# Exploring a minibinder's interface with a PNKP phosphatase domain protein

The target is a polynucleotide kinase PNKP phosphatase domain-containing protein from Actinomycetes.

Target sequence: MADPGRMSDRSAEPVVGTGGPAGPLLPAVAGEPSDSGGRQWVPSERVPGERAPDERPLAVIDVDGVVADVRHRLKFLRALPGDWEAFFAAADIDPPLVEGVELVRSLARDHDVIWLTGRPERSRATTERWLREQGLPLRELRMRPDADRRPARIFKRSELRRLGAHRRVAVVVDDDPAVVELLRADGWPVLRADWLAYEPTLGNAQNDEGRT

Starting binder sequence: EEEEDEEIASLSPEQVRAKIAMLEKRASRLLRAIYELWDEGGGQVTPEWEENYKALIKVLRLLHRYRRRLQ

The predicted pose of the binder on its target:
Amino acid sequence: MADPGRMSDRSAEPVVGTGGPAGPLLPAVAGEPSDSGGRQWVPSERVPGERAPDERPLAVIDVDGVVADVRHRLKFLRALPGDWEAFFAAADIDPPLVEGVELVRSLARDHDVIWLTGRPERSRATTERWLREQGLPLRELRMRPDADRRPARIFKRSELRRLGAHRRVAVVVDDDPAVVELLRADGWPVLRADWLAYEPTLGNAQNDEGRT
Amino acid sequence: EEEEDEEIASLSPEQVRAKIAMLEKRASRLLRAIYELWDEGGGQVTPEWEENYKALIKVLRLLHRYRRRLQ
Repeated sequence: MADPGRMSDRSAEPVVGTGGPAGPLLPAVAGEPSDSGGRQWVPSERVPGERAPDERPLAVIDVDGVVADVRHRLKFLRALPGDWEAFFAAADIDPPLVEGVELVRSLARDHDVIWLTGRPERSRATTERWLREQGLPLRELRMRPDADRRPARIFKRSELRRLGAHRRVAVVVDDDPAVVELLRADGWPVLRADWLAYEPTLGNAQNDEGRT
Repeated sequence: EEEEDEEIASLSPEQVRAKIAMLEKRASRLLRAIYELWDEGGGQVTPEWEENYKALIKVLRLLHRYRRRLQ
């Protein structure tokens, strides 16, 4: 009985590469997500002849506090009332966090990188442009639906459970202690990004307000 | 850090690329060790896991500094 997908060659894994600059990423089709603007209408639950676990493993990576330095934007959340639109718009000029950028480059050599962020879907274009400007892979970017106000830890656990149903998730990278704690308790191998000091204003936005 | 920056500045672009390649391989080995230690530890962070994690972060910081040299 031959393996249906048997190519006899498991060493021909593609190196993680991102699509061209600013241009539209190819639509996500059956888990091949060099995707952009038209996004995430392709759910990750495809199972046509479900692929074996020997596909490249996933590295699931947060954006804020991992590769993107949010500190210059925190002033917008401290305003009374907080200015969420200015907070998200300013993400366009986030400085990169060198540890996160280099970690993702290292992971991309033998993992498929999936971004999983609490940033709302309306910030997709800004986030994709920023990732491209950093030279980071942009295979797939999963974002919070605009109306979703669940704590970041709950949203991310839900998305990880969906991803893990179809592909091996070898590593998750996140800086939010509440996310790290819950995801580790759920059995995920989480590397906590600790190169940006925890900031309560951001933590509240992520876990109390469910807005990022 | 100042000693490392002066050393990096003294290297040729070819030497910088060689250092980057070496550090990339080291980062990969550290990541693999971290995955193995996670499994062996039953999903727990152990002292050995933390040691490898700290070493990885140092390598990543060096990689950034060498890559900047080529830009």

All structures and binding effects here are computed predictions that still need testing at the bench.

## Round 1: R32->Q

Problem: What happens when R32->Q removes a positive charge from the binder's second helix?

Solution: The substitution is predicted to improve binding. Neither arginine nor glutamine makes lasting contact with the target, so the contacts do not explain the gain. Q32 is kept, and this design becomes the parent, the best so far and the base for further substitutions.

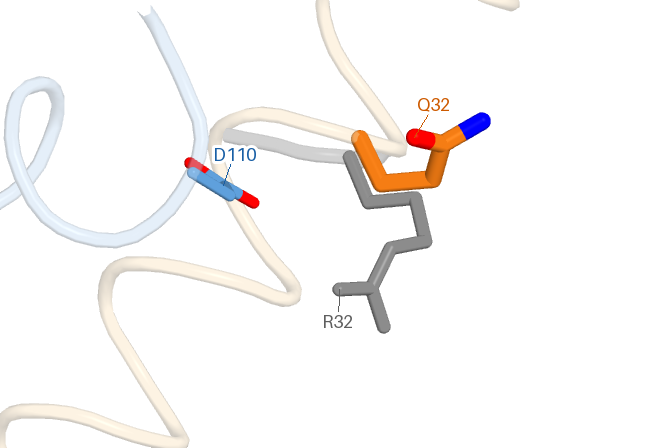
R32->Q near target D110, with the old side chain in gray, the new one in orange and the target's residue in blue. These views use one predicted model apiece and draw its polar contacts as dashes; the text goes by what most predictions agree on, which may be fewer bonds.

## Round 2: E6->R

Problem: Does reversing a charge in the binder's first helix, with E6->R, matter?

Solution: Predicted binding is essentially unchanged, and the parent stays. Neither side chain engages the target. Elsewhere, binder Y53 trades its hydrogen bond to target D194 for contact with target L191, apparently at little net cost.

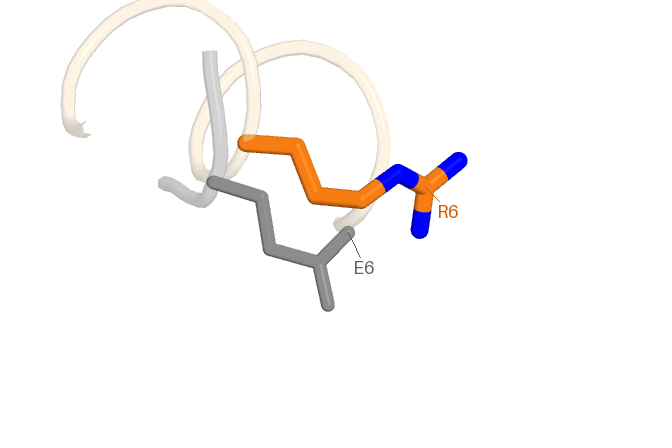
E6->R, with no target residue near enough to show.

## Round 3: L63->R

Problem: How does L63->R, which adds a charge to the binder's third helix, affect the complex?

Solution: It is predicted to destabilize the complex, so L63 stays. Leucine rests against target E102. Arginine forms a salt bridge with that glutamate but also approaches the positive target R109, and several contacts rearrange elsewhere. Repulsion and lost nonpolar packing may outweigh the new attraction.

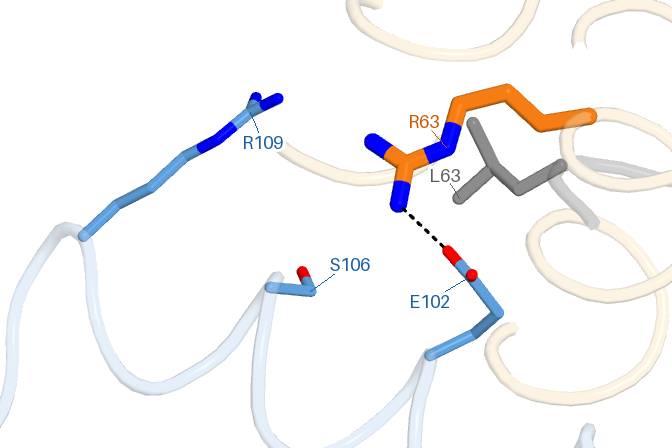
L63->R beside target E102, S106 and R109.

## Round 4: A27->R

Problem: What follows when A27->R lengthens a side chain in the binder's second helix?

Solution: Binding is predicted to be severely impaired, and A27 is retained. Alanine only grazes target S106. Arginine hydrogen-bonds to that serine and presses against both it and target R109, bringing like charges together. The binder also shifts on the target, suggesting that a long, positive side chain is hard to accommodate here.

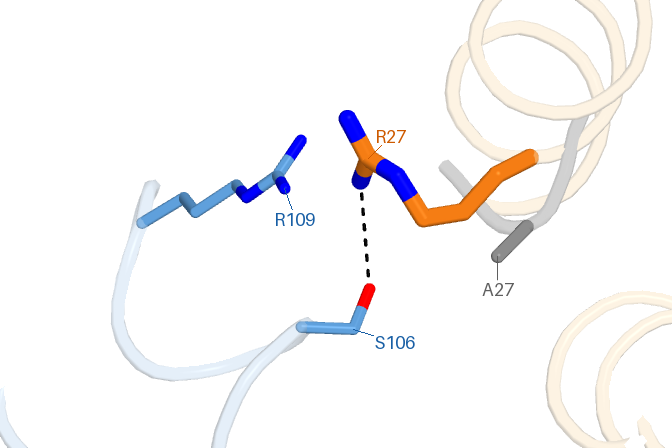
A27->R with target S106 and R109.

## Round 5: S28->G

Problem: What does removing the neighboring binder side chain, with S28->G, do?

Solution: The predicted stability of the complex holds steady, and the parent keeps S28. Serine has no persistent target contact, while glycine just brushes target S106. Glycine often weakens helices, but no clear penalty appears here.

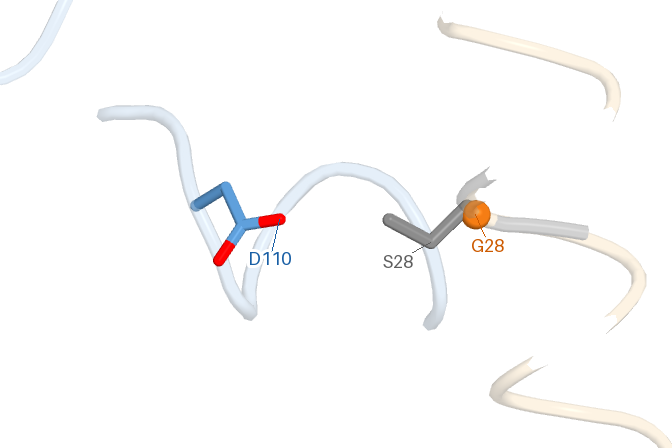
S28->G near target D110.

## Round 6: Y53->M

Problem: How does Y53->M, exchanging a ring for a flexible chain in the binder's third helix, fare?

Solution: This substitution is predicted to destabilize the complex greatly and is dropped. Tyrosine lies against target D194 and hydrogen-bonds to both that residue and the backbone of target R192. Methionine contacts target L191 instead. It has neither a ring nor a hydroxyl, which probably makes it a poor match for this polar site.

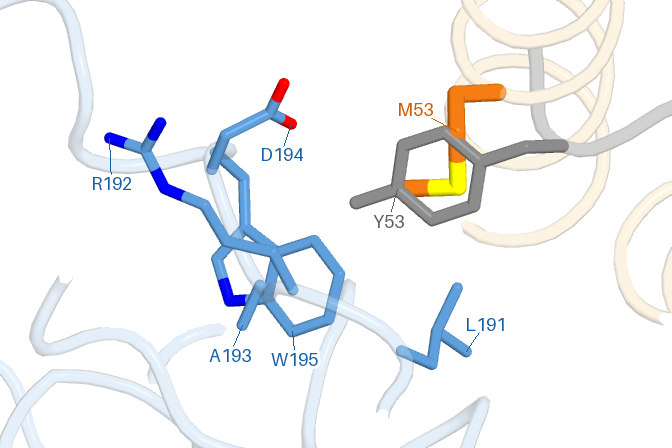
Y53->M alongside target L191, R192, A193, D194 and W195.

## Round 7: L56->Q

Problem: What is the effect of placing an amide in the binder's third helix with L56->Q?

Solution: It is predicted to impair binding sharply, so L56 remains. Leucine lightly touches target L103, and glutamine skims target L103 and L191. Yet the binder shifts, losing contacts that include the salt bridge from its E24 to target R109. Leucine may support the binder's own packing or a nonpolar patch of the interface.

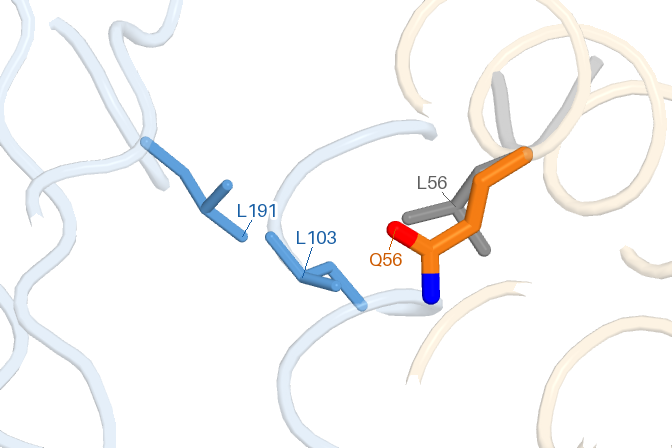
L56->Q with target L103 and L191.

## Round 8: I57->M

Problem: Does I57->M, a swap between hydrophobic residues in the binder's third helix, change anything?

Solution: A large destabilization of the complex is predicted, and I57 stays. Both side chains sit against target W195, while binder L63 loses contact with target E102. That hardly explains so large an effect. Perhaps the stiffer, branched isoleucine fits the tryptophan better.

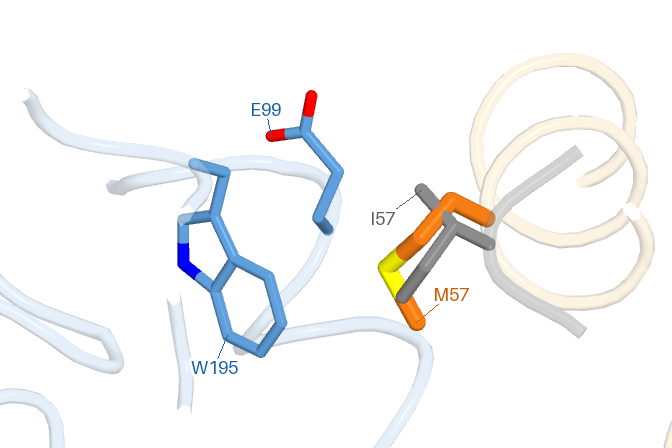
I57->M beside target E99 and W195.

## Round 9: L60->F

Problem: How does the complex respond to an aromatic ring in the binder's third helix, introduced by L60->F?

Solution: The ring is predicted to impair binding heavily and is not kept. Leucine nestles against target E102 and L103. Phenylalanine retains these and reaches target S106, while binder I57 gains contact with target E99. The added contacts do not explain the loss, though the larger ring may crowd the site.

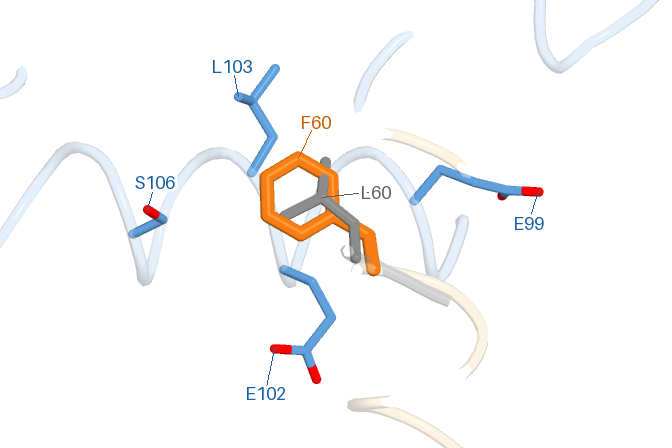
L60->F among target E99, E102, L103 and S106.

## Round 10: Y53->S

Problem: What if Y53->S gives the binder a hydroxyl on a much shorter side chain?

Solution: Serine is predicted to destabilize the complex severely, so Y53 remains. The hydrogen bonds to target D194 and the target R192 backbone disappear, leaving a faint touch on target L191. Together with the methionine result, this suggests that the site depends on tyrosine's combination of reach, ring and hydroxyl.

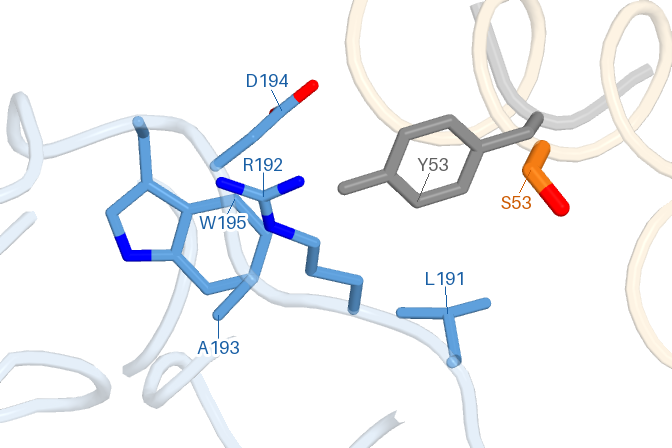
Y53->S with target L191, R192, A193, D194 and W195.

## Round 11: H64->F

Problem: What comes of H64->F, which makes a ring in the binder's third helix nonpolar?

Solution: Little change in binding is predicted, and the parent stands. Both rings lie against target V98 and E102, so histidine's polar nitrogens seem dispensable.

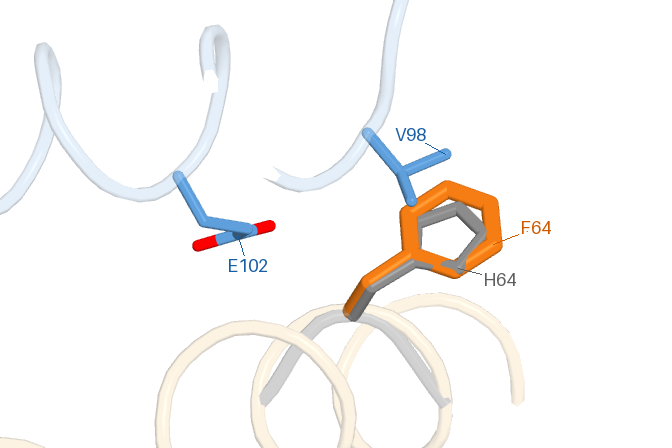
H64->F near target V98 and E102, with the old binder overlaid on the new pose.

## Round 12: R61->K

Problem: Does R61->K, which preserves a positive charge in the binder's third helix, make a difference?

Solution: Lysine is predicted to impair binding, so R61 stays. Both residues contact target E99 and form a salt bridge with it. Elsewhere, binder Y53 trades its bond to target D194 for contact with target L191, and binder L63 leaves target E102. The Y53 exchange also occurs harmlessly in round 2, so the cause is uncertain. Arginine's broader charged group may offer better geometry.

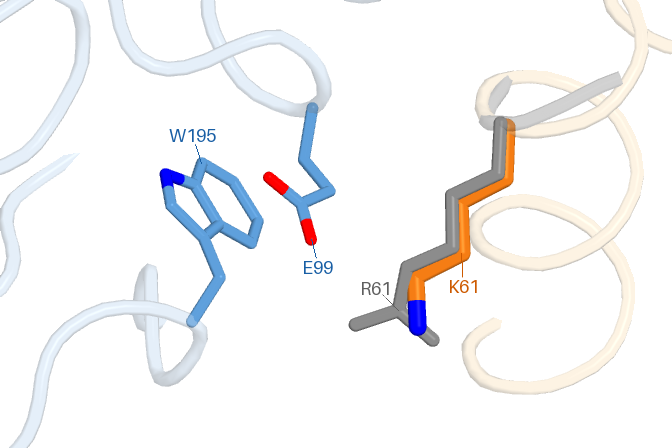
R61->K beside target E99 and W195.

## Round 13: L56->E

Problem: How does a negative charge in the binder's third helix, from L56->E, play out?

Solution: It is predicted to destabilize the complex and is set aside. Glutamate keeps leucine's glancing contact with target L103 and adds one with target S106, but forms no salt bridge. The penalty is smaller than glutamine's, yet both results suggest a preference for a nonpolar residue.

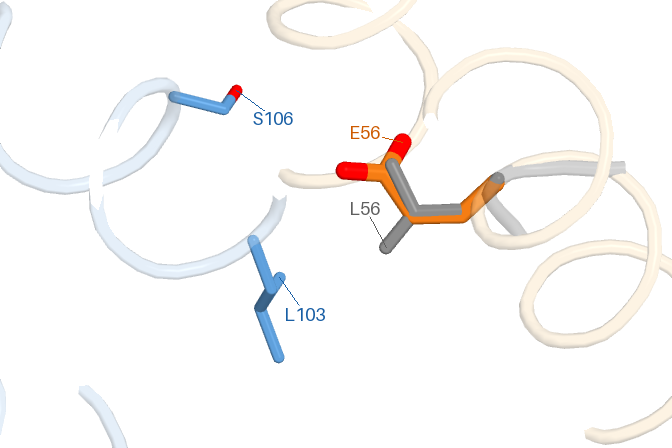
L56->E near target L103 and S106, with the old binder superimposed on the new pose.

## Round 14: R67->L

Problem: What does R67->L do near the end of the binder's third helix?

Solution: Binding is predicted to be impaired, and the parent keeps R67. Arginine forms a salt bridge with target E102 while sitting near the positive target R105. Leucine scarcely reaches that glutamate. The lost attraction probably matters more than the relief from repulsion.

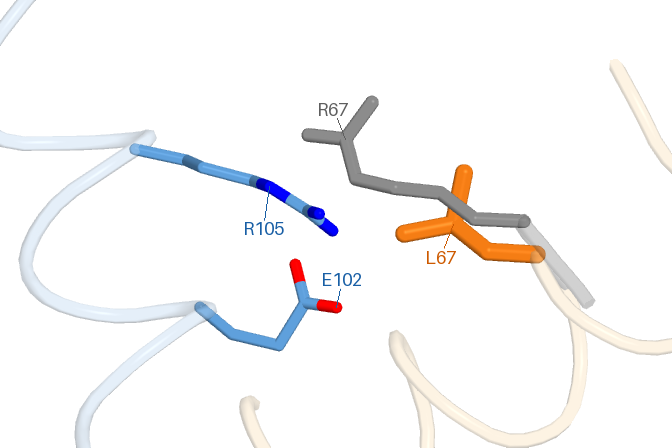
R67->L with target E102 and R105.

## Round 15: Y35->R

Problem: What happens when Y35->R replaces an aromatic residue with a charged one in the binder's second helix?

Solution: The substitution is predicted to stabilize the complex, and R35 joins Q32 in the new parent. Tyrosine hydrogen-bonds to target H111 and rests against it and target V171. Arginine instead hydrogen-bonds to the backbone of target A170 and lies along target P189. Binder L31 also gains contact with target L103, and binder R67 with target R105. These gains plausibly outweigh the nearby positive charge of target R168.

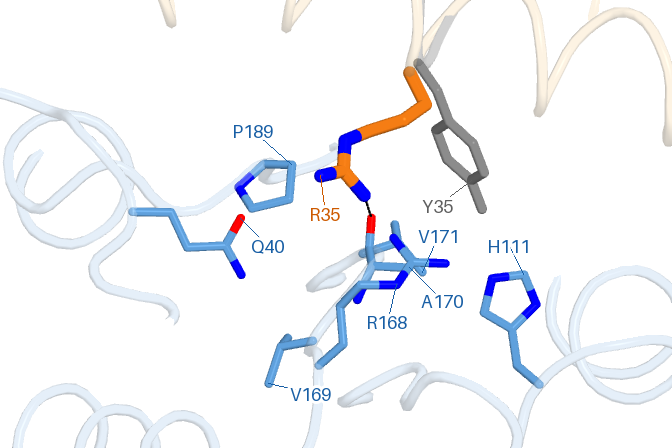
Y35->R among target Q40, H111, R168, V169, A170, V171 and P189.

## Round 16: E4->R

Problem: Does the charge reversal E4->R in the binder's first helix affect the complex?

Solution: The predicted effect is neutral, and E4 stays. As at binder position 6, neither side chain has a lasting contact with the target.

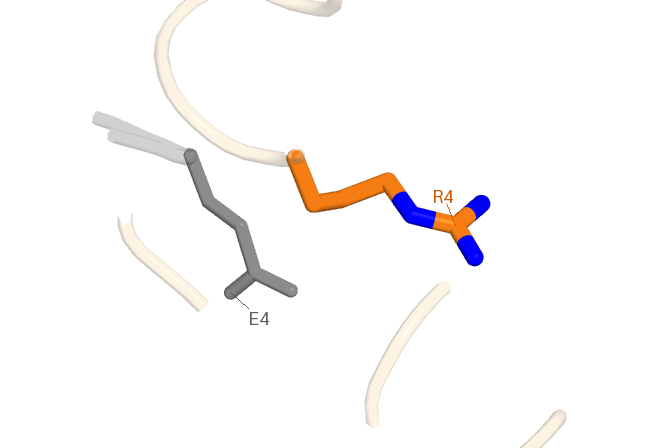
E4->R, with no target residue close enough to draw.

## Round 17: H64->A

Problem: What results when H64->A trims a ring in the binder's third helix to a methyl group?

Solution: Binding is predicted to remain about the same, so H64 is retained. Alanine keeps the contact with target V98 but not target E102, and the salt bridge from binder E24 to target R109 also disappears. Neither the ring nor that bridge appears essential in this design.

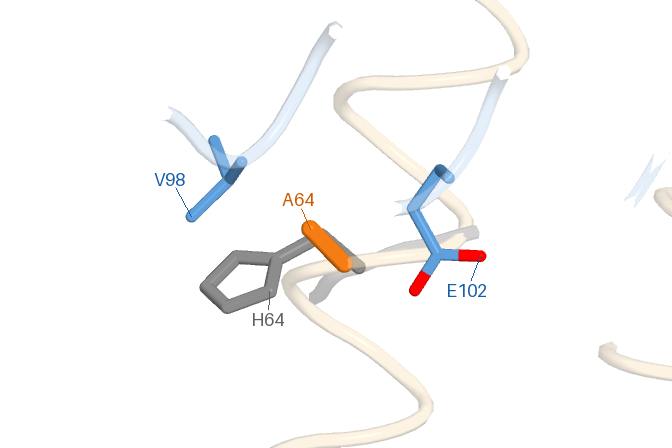
H64->A beside target V98 and E102.

## The resulting design

The best design overall comes from round 15. It carries R32->Q and Y35->R, is predicted to improve binding over the start, and has a confidently modelled interface.

Final binder sequence: EEEEDEEIASLSPEQVRAKIAMLEKRASRLLQAIRELWDEGGGQVTPEWEENYKALIKVLRLLHRYRRRLQ

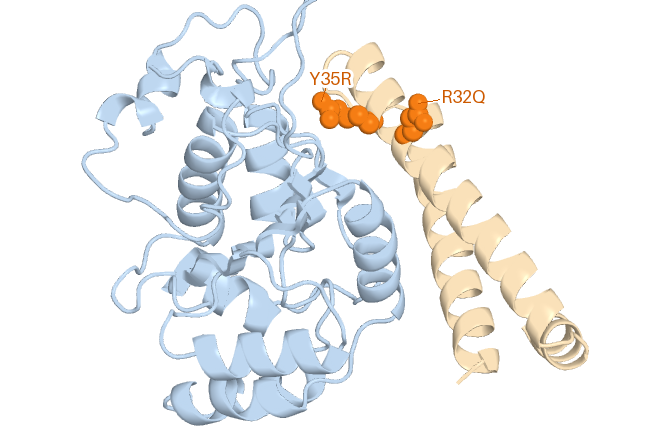
The final complex, with the target in pale blue, the binder in pale orange and the substituted side chains Q32 and R35 as orange spheres.

## What this target wants from a binder

The predictions favor an interface carried by the binder's second and third helices. On the third, they favor tyrosine at 53 to reach target R192 and D194, isoleucine at 57 against target W195, and leucines at 56 and 60 near target L103. Arginines at binder positions 61 and 67 pair with target E99 and E102, respectively, while binder position 63 does better with leucine than arginine. Binder position 64 tolerates histidine, phenylalanine or alanine.

On the second helix, the predictions favor a small residue at 27, arginine at 35 to reach the target A170 backbone, and glutamine at 32 for reasons the contacts leave open. Binder L31, W38 and W49 also supply packing, against target residues including L107, P189 and L191, respectively, though no round tests them.

The predictions disfavor arginine at binder positions 27 and 63 beside target R109, polar residues at binder position 56, and losing the Y53 side chain. Even the modest binder swaps I57->M, L60->F and R61->K carry predicted costs, which suggests that side-chain shape matters here alongside charge and hydrophobicity.